Biochemist: The target is the sulfurtransferase TusA from Marinomonas: MLNVQQYDVILDAKEDRCPMPLLKLKLALAKMAVGETICVYATDEGSLKDIPHFLALVGLPLVEQGEQDSIFHFVIRKQES

The starting nanobody, numbered sequentially rather than by an antibody scheme, is: QVQLQESGGGLVMTGGSLRLSCAVSGRTDALDFQAWFRQAPGKEREFVSGMFWEDGLMYSADSVKDRFTISRDKTKNTVYLQMNSLKPEDTAVYYCAAIVVFNKRRRVVFIVTIYWGQGTQVTVSS

Predicted complex (target, then binder):
Amino acid sequence: MLNVQQYDVILDAKEDRCPMPLLKLKLALAKMAVGETICVYATDEGSLKDIPHFLALVGLPLVEQGEQDSIFHFVIRKQES
Amino acid sequence: QVQLQESGGGLVMTGGSLRLSCAVSGRTDALDFQAWFRQAPGKEREFVSGMFWEDGLMYSADSVKDRFTISRDKTKNTVYLQMNSLKPEDTAVYYCAAIVVFNKRRRVVFIVTIYWGQGTQVTVSS
Repeated sequence: MLNVQQYDVILDAKEDRCPMPLLKLKLALAKMAVGETICVYATDEGSLKDIPHFLALVGLPLVEQGEQDSIFHFVIRKQES
Repeated sequence: QVQLQESGGGLVMTGGSLRLSCAVSGRTDALDFQAWFRQAPGKEREFVSGMFWEDGLMYSADSVKDRFTISRDKTKNTVYLQMNSLKPEDTAVYYCAAIVVFNKRRRVVFIVTIYWGQGTQVTVSS
């Protein structure tokens, strides 16, 4: 079965330690078009604070956040600032 | 391919200063983020300081943010790390890294590639 694409961009940061998941998210957002969505996967617990904190500072809503099997995910939609 | 060559490491006393250099060559037209990492004996490699190549925005780890300053010379494709007020816990091999985000024509997955230098030893004596 072909996968149904749920996100425009997937950022796999599961092997990264803080602050690399956040830095990679910032880099990806810079290359995304307005309206696109990104899902970040991370395992470093520092991301639970760093990513939501960054998003609040720049005024980007966290569309979704969750955890499964010790893997965190964060969904963000790029918006005009 | 991106190639990185660090220099400027050495032995310094506590409270001293060093300036590291990282010359970048090869495919430099796709650089997105230049960074310094370090690895002390028995520890994992950790982020020290980095700079977005496009706009020059800087980030540093909390442990060094008041003491280390990253800078660049675009005409020489060189990144610097000015390290002041050095402490014994700063002893490590310091690696220059170039982080490139590739957005292939498939928009599902960004490919993030990290190119590493060979490292330069910094030793801070008590």

Structural biologist: All structures and outcomes here are predictions, with no affinity measurements behind them.

Biochemist: The first trial is V101L, in the binder's CDR3. Is it expected to enhance or reduce affinity?

Structural biologist: Neither. Valine already packs against L27 and K31 on the target's helix. Leucine also reaches A28, and binder D32 meets L27, but the extra contact brings no clear benefit. The starting design remains the baseline.

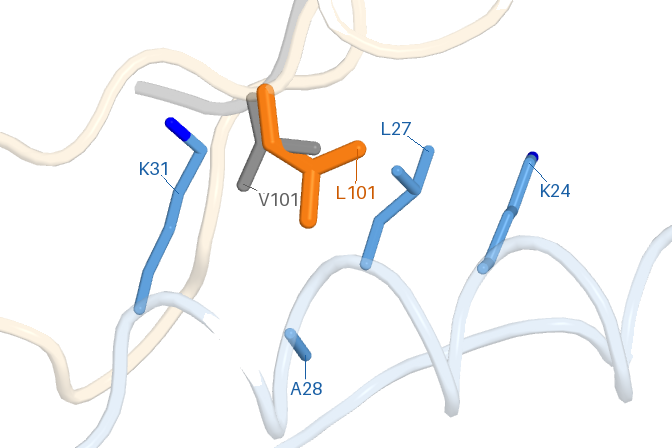
V101L beside target K24, L27, A28 and K31, with the old side chain gray, the new one orange and target residues blue. Here and below, any dashes link polar atoms that lie close in one sampled model; the text follows the consensus of the predictions, so the two can differ.

Biochemist: Will F52L and Y59L together, in CDR2, let the binder engage more strongly?

Structural biologist: No, less strongly, by prediction. F52 lies against target K26 and L27, and Y59 against L23. With both rings replaced, the binder has no reliable placement, so I can't describe new contacts or blame either change. Neither is kept.

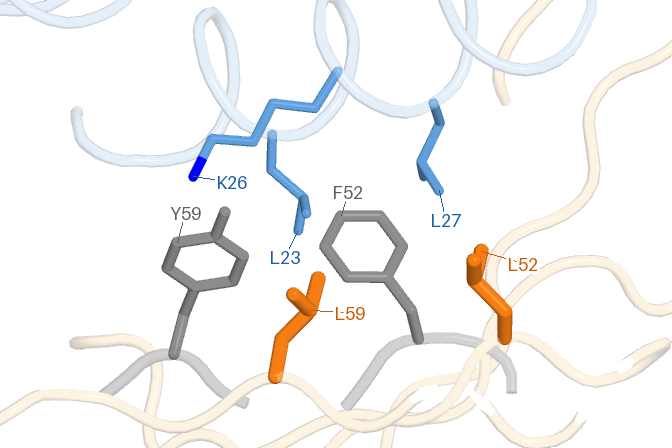
F52L and Y59L with target L23, K26 and L27.

Biochemist: Does V112D, in CDR3, improve complementarity with the target?

Structural biologist: Yes, predicted binding improves greatly. Valine only packs against target K24, whereas aspartate forms a salt bridge with it. Answering that positive charge probably explains the gain. Binder F110 also shifts from target V9 and M32 toward L11, K24 and L27. This becomes the baseline.

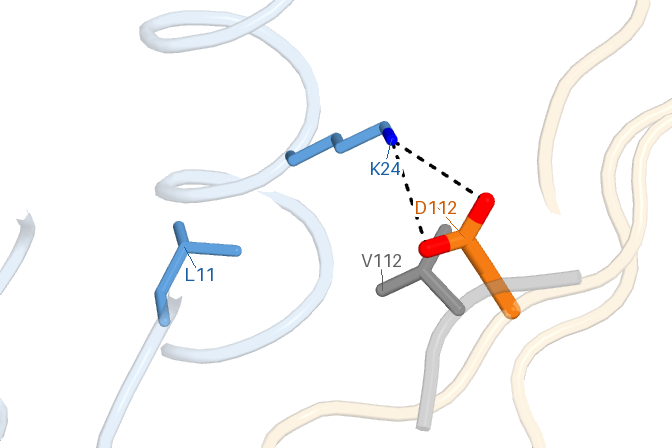
V112D with target L11 and K24.

Biochemist: Hypothetically, would F110Y, also in CDR3, make binding worse or better?

Structural biologist: Worse, the prediction says. F110 nestles among target L11, K24, L27 and A28, while its backbone hydrogen-bonds to that of I10 on a strand. Tyrosine holds no stable contact. This largely nonpolar site may have no room for the hydroxyl, so phenylalanine stays.

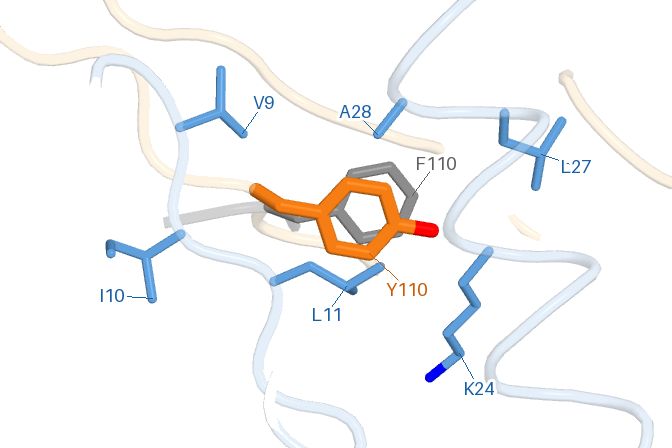
F110Y with target V9, I10, L11, K24, L27 and A28.

Biochemist: What would you expect from V101L now that D112 is present?

Structural biologist: Weaker binding, likely. Valine touches target L27 and K31, but leucine keeps only L27, and binder F110 loses its backbone bond to target I10. The effect of leucine seems to depend on how the surrounding loop sits. The baseline is unchanged.

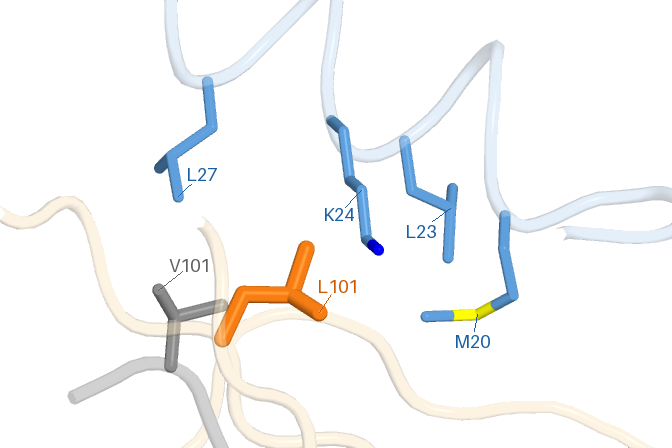
V101L with target M20, L23, K24 and L27, the old binder laid onto the new pose.

Biochemist: Is F33L, in CDR1, expected to enhance or reduce affinity?

Structural biologist: It's expected to enhance it. Both side chains cover target L23 and L27, so the difference may lie in how the neighbors settle around a smaller residue. Binder D32 gains target L27, framework F47 gains M20, and F110 trades K24 and L27 for V9. L33 joins the baseline.

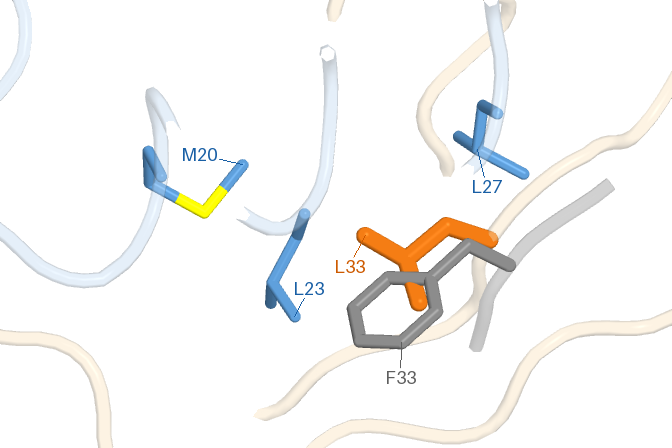
F33L with target M20, L23 and L27.

Biochemist: Will L57P, in CDR2, let the binder engage more strongly?

Structural biologist: No, predicted binding is far weaker. Leucine only grazes target K26, and proline makes no lasting contact. Binder Y59 also leaves target P19 and hydrogen-bonds to K26. So small a lost contact hardly explains the drop; proline's constrained backbone may distort the loop. L57 stays.

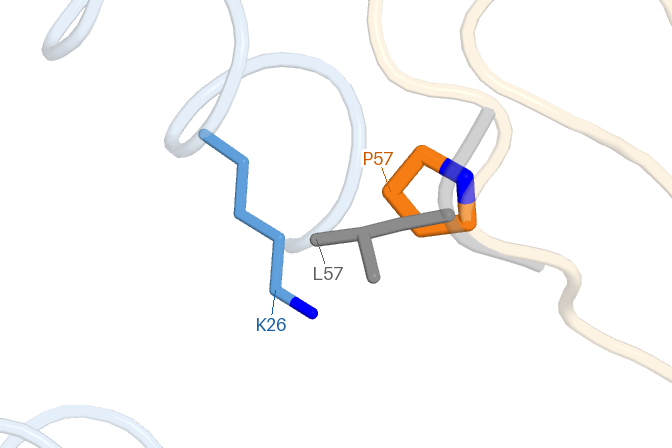
L57P with target K26.

Biochemist: Do L33R, L57E and V101E, one in each CDR, together improve complementarity?

Structural biologist: No, computed binding worsens sharply. In the baseline, L33 rests on target L23 and L27, V101 on L27, and L57 brushes K26. The variant has no dependable pose. Putting charges against those leucines is plausibly costly, though no single change can be blamed. All are dropped.

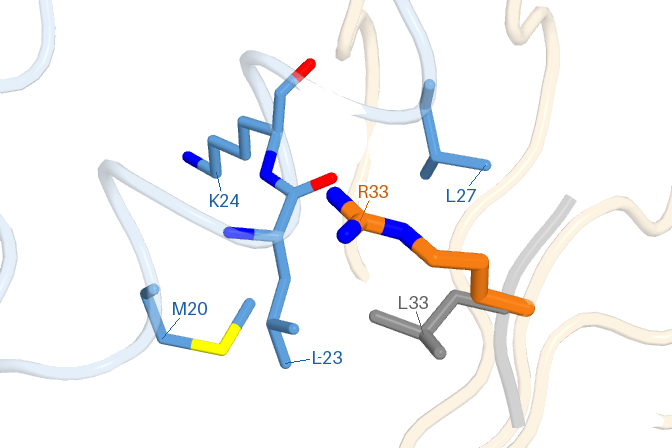
L33R with target M20, L23, K24 and L27, the variant laid onto the earlier design's pose.

Biochemist: Would V108G, in CDR3, make the binder worse or better?

Structural biologist: Better, as modelled. Valine and glycine make the same backbone hydrogen bond to target I10, which needs no side chain. Binder F110 moves off target V9 and back onto K24 and L27, while binder L33 loses L27. Glycine's flexibility may help the loop settle against the strand. G108 is carried forward.

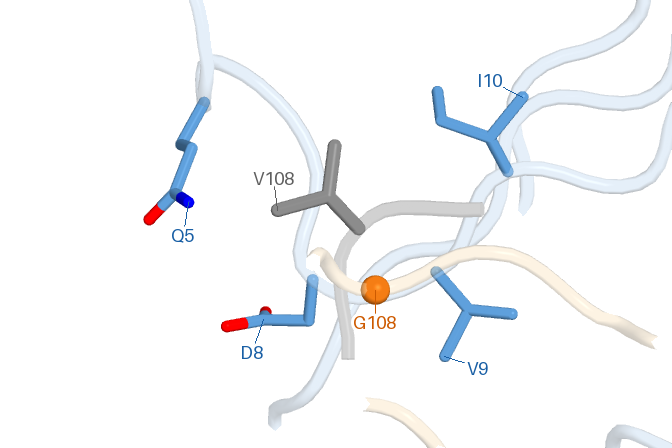
V108G with target Q5, D8, V9 and I10.

Biochemist: What would you expect from F52L on its own?

Structural biologist: Much weaker binding, likely. The ring spans target L23, K26 and L27, whereas leucine reaches only L27. Binder D55 loses its salt bridge to target K26, L57 loses K26 too, and Y59 moves from P19 to K26. The ring appears to organize CDR2 as well as cover the helix, and it stays.

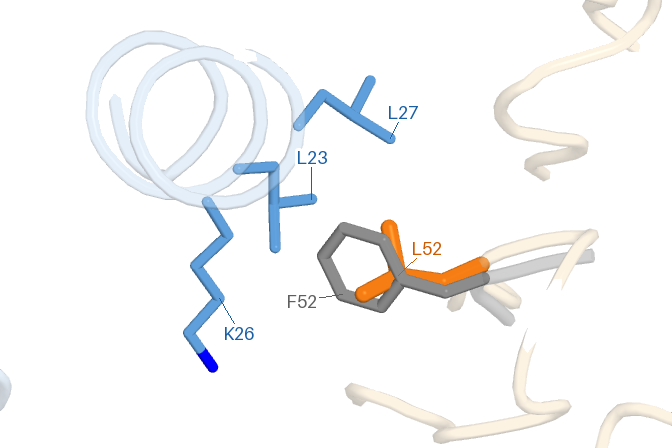
F52L with target L23, K26 and L27.

Biochemist: Is I114F, in CDR3, expected to enhance or reduce affinity?

Structural biologist: Neither, by prediction. Isoleucine has no persistent contact, and the longer phenylalanine reaches target M20 and K24. That added packing makes no clear difference here, so the baseline stands.

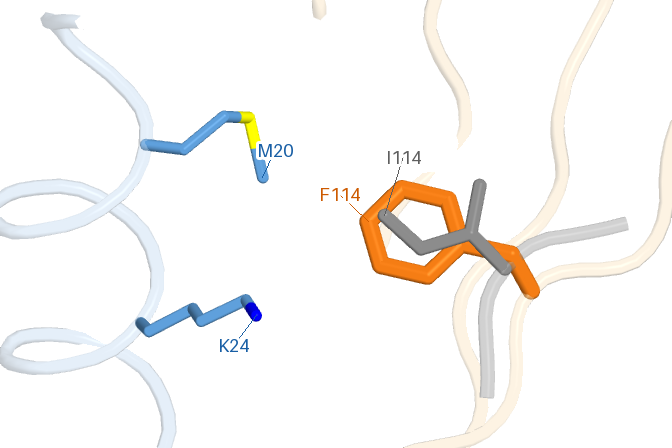
I114F with target M20 and K24.

Biochemist: Will I114F combined with N103L, also in CDR3, let the binder engage more strongly?

Structural biologist: Yes, more strongly in the model. Neither original residue holds onto the target. L103 now lies against target V9, K31 and M32, and F114 again meets M20 and K24. Binder L33 regains target L27, and the backbone of G108 hydrogen-bonds to Q5. Since I114F alone is neutral, leucine's new nonpolar contacts probably matter, alone or in partnership with F114. Both enter the baseline.

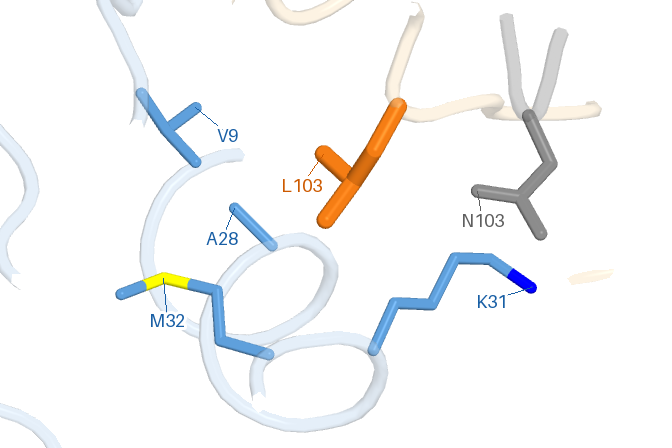
N103L with target V9, A28, K31 and M32.

Biochemist: Does F52L paired with D55E, in CDR2, improve complementarity?

Structural biologist: No, predicted binding worsens. Leucine again keeps only target L27, giving up L23 and K26, and glutamate fails to keep aspartate's salt bridge to K26. Binder L57 and Y59 shift as before. F52L alone also breaks that bridge, so this says little against glutamate itself. Neither change is kept.

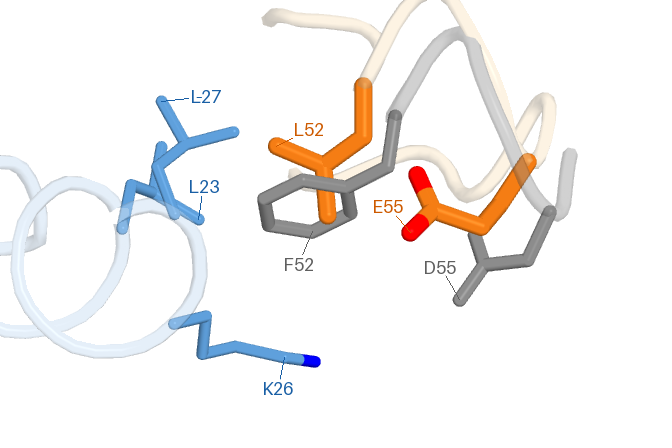
F52L and D55E with target L23, K26 and L27.

Biochemist: Would F110W make binding worse or better?

Structural biologist: Worse, according to the prediction. Tryptophan retains target L11, L27 and A28 but loses K24 and the backbone bond to I10. Binder L33 and V101 come off target L27, and L103 off M32. Taken with tyrosine, this suggests the site resists anything bigger than phenylalanine. F110 stays.

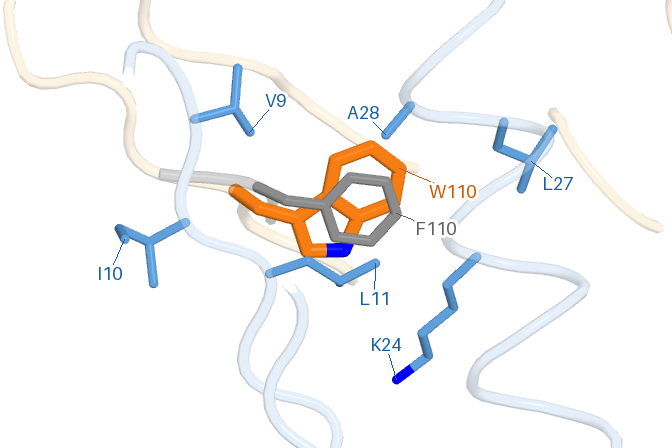
F110W with target V9, I10, L11, K24, L27 and A28.

Biochemist: What would you expect from R107Q, in CDR3?

Structural biologist: Roughly unchanged binding, probably. Arginine and glutamine both just skim target Q5, so the charge here seems to matter little. The baseline keeps arginine.

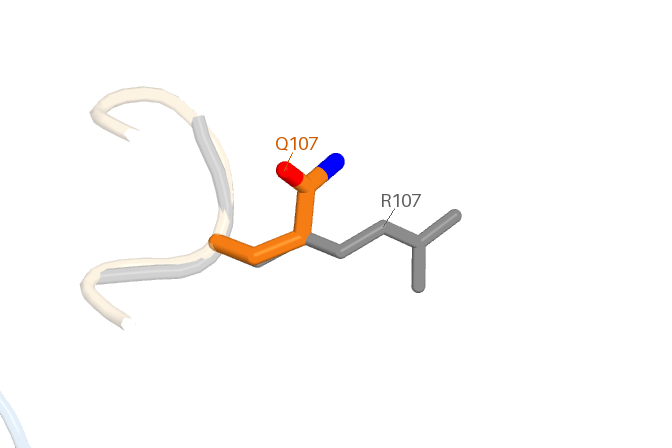
R107Q, with no target residue close enough to be drawn.

Biochemist: Are L33H and Y59S together expected to enhance or reduce affinity?

Structural biologist: They're expected to reduce it. Histidine still contacts target L23 and L27, though it is more polar than leucine. Serine loses tyrosine's hold on P19, L22 and L23. Binder F52 also leaves target L23, and D55 and L57 lose K26. Less cover for the helix is a plausible cause, but the changes aren't separated. Both are discarded.

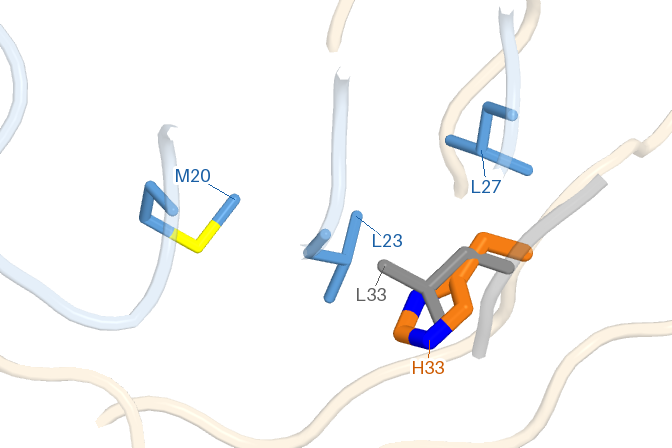
L33H with target M20, L23 and L27.

Biochemist: Will W53T in CDR2, with V101L and L103R, let the binder engage more strongly?

Structural biologist: Yes, stronger binding is predicted. Position 53 makes no sustained contact either way. L101 keeps target L27, adds A28 and makes a backbone hydrogen bond to K31. R103 keeps V9, gives up packing with K31 and M32, and forms a salt bridge with target E36, while binder R105 loses its links to E36 and K31. Binder F110 gains target V9 and K31, F47 gains M20, and L33 loses L27. No one change earns the credit, especially as V101L alone doesn't help earlier baselines. All three are carried forward.

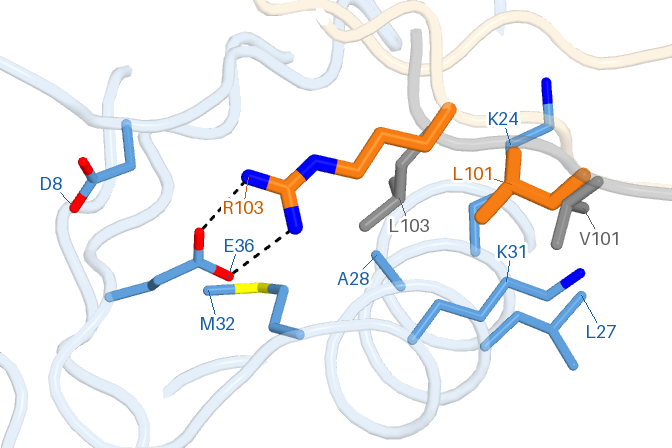
L103R and V101L with target D8, K24, L27, A28, K31, M32 and E36.

Biochemist: Does L101D improve complementarity?

Structural biologist: No, predicted binding is far worse. Aspartate keeps the backbone bond to target K31 and adds a salt bridge to it, but abandons L27 and A28. Binder R103 yields target E36 to R105, L33 loses L23, and G108 loses Q5. The new charge pair apparently can't repay the lost nonpolar packing and the rearrangement. L101 stays.

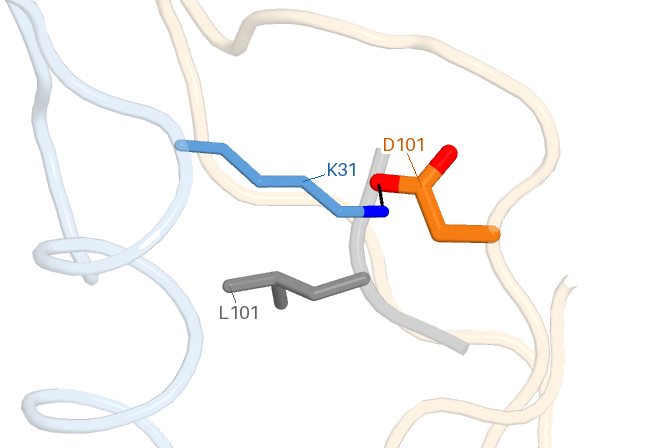
L101D with target K31, the old binder laid onto the new pose.

Biochemist: Would Y59I make binding worse or better?

Structural biologist: Neither, as computed. Tyrosine covers target P19, L22 and L23, while isoleucine keeps only L23, and binder F47 loses M20. A nonpolar contact with L23 may be enough here. The baseline keeps tyrosine.

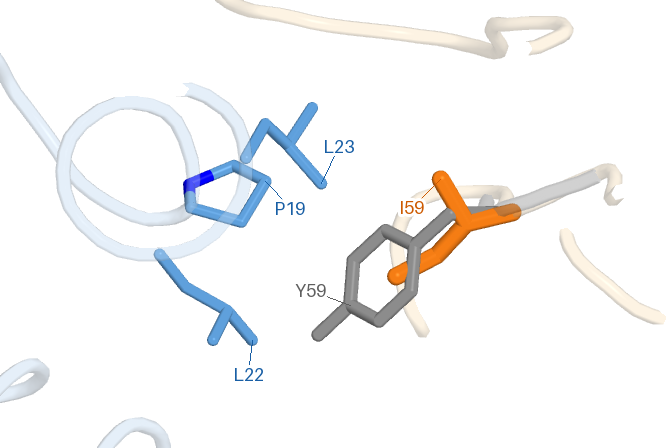
Y59I with target P19, L22 and L23.

Biochemist: Which design is best overall?

Structural biologist: The one carrying F33L, W53T, V101L, N103R, V108G, V112D and I114F. It is predicted to bind far better than the start, with a confidently modelled interface: QVQLQESGGGLVMTGGSLRLSCAVSGRTDALDLQAWFRQAPGKEREFVSGMFTEDGLMYSADSVKDRFTISRDKTKNTVYLQMNSLKPEDTAVYYCAAIVLFRKRRRGVFIDTFYWGQGTQVTVSS

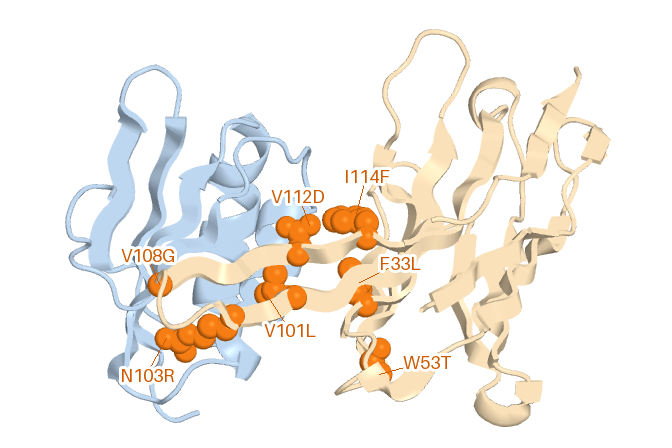
The final complex, with the target pale blue, the binder pale orange and side chains that differ from the start as orange spheres.

Biochemist: What does this target want from a binder?

Structural biologist: The predictions favor nonpolar cover for the target helix around M20, L23, L27 and A28, with matching charges alongside. On the binder, that means phenylalanine at 52, leucine at 33, valine or leucine at 101, and tyrosine or isoleucine at 59. Framework F37 and F47 cover target M20, as does F114. Position 110 favors phenylalanine, lying between the target's helix and strand, and 108 favors glycine; both pair their backbones with target I10.

Among charges, the clearest predicted gain is aspartate at 112, facing target K24. Binder D32, E44, D55 and R103 pair with target K31, R17, K26 and E36, respectively, though their individual worth isn't isolated. Position 103 seems to suit a side chain that reaches target V9, whether leucine or arginine.

The predictions argue against shrinking F52, enlarging F110, putting proline at 57 or placing aspartate at 101. They favor a salt bridge that leaves the nonpolar core intact over one that displaces it.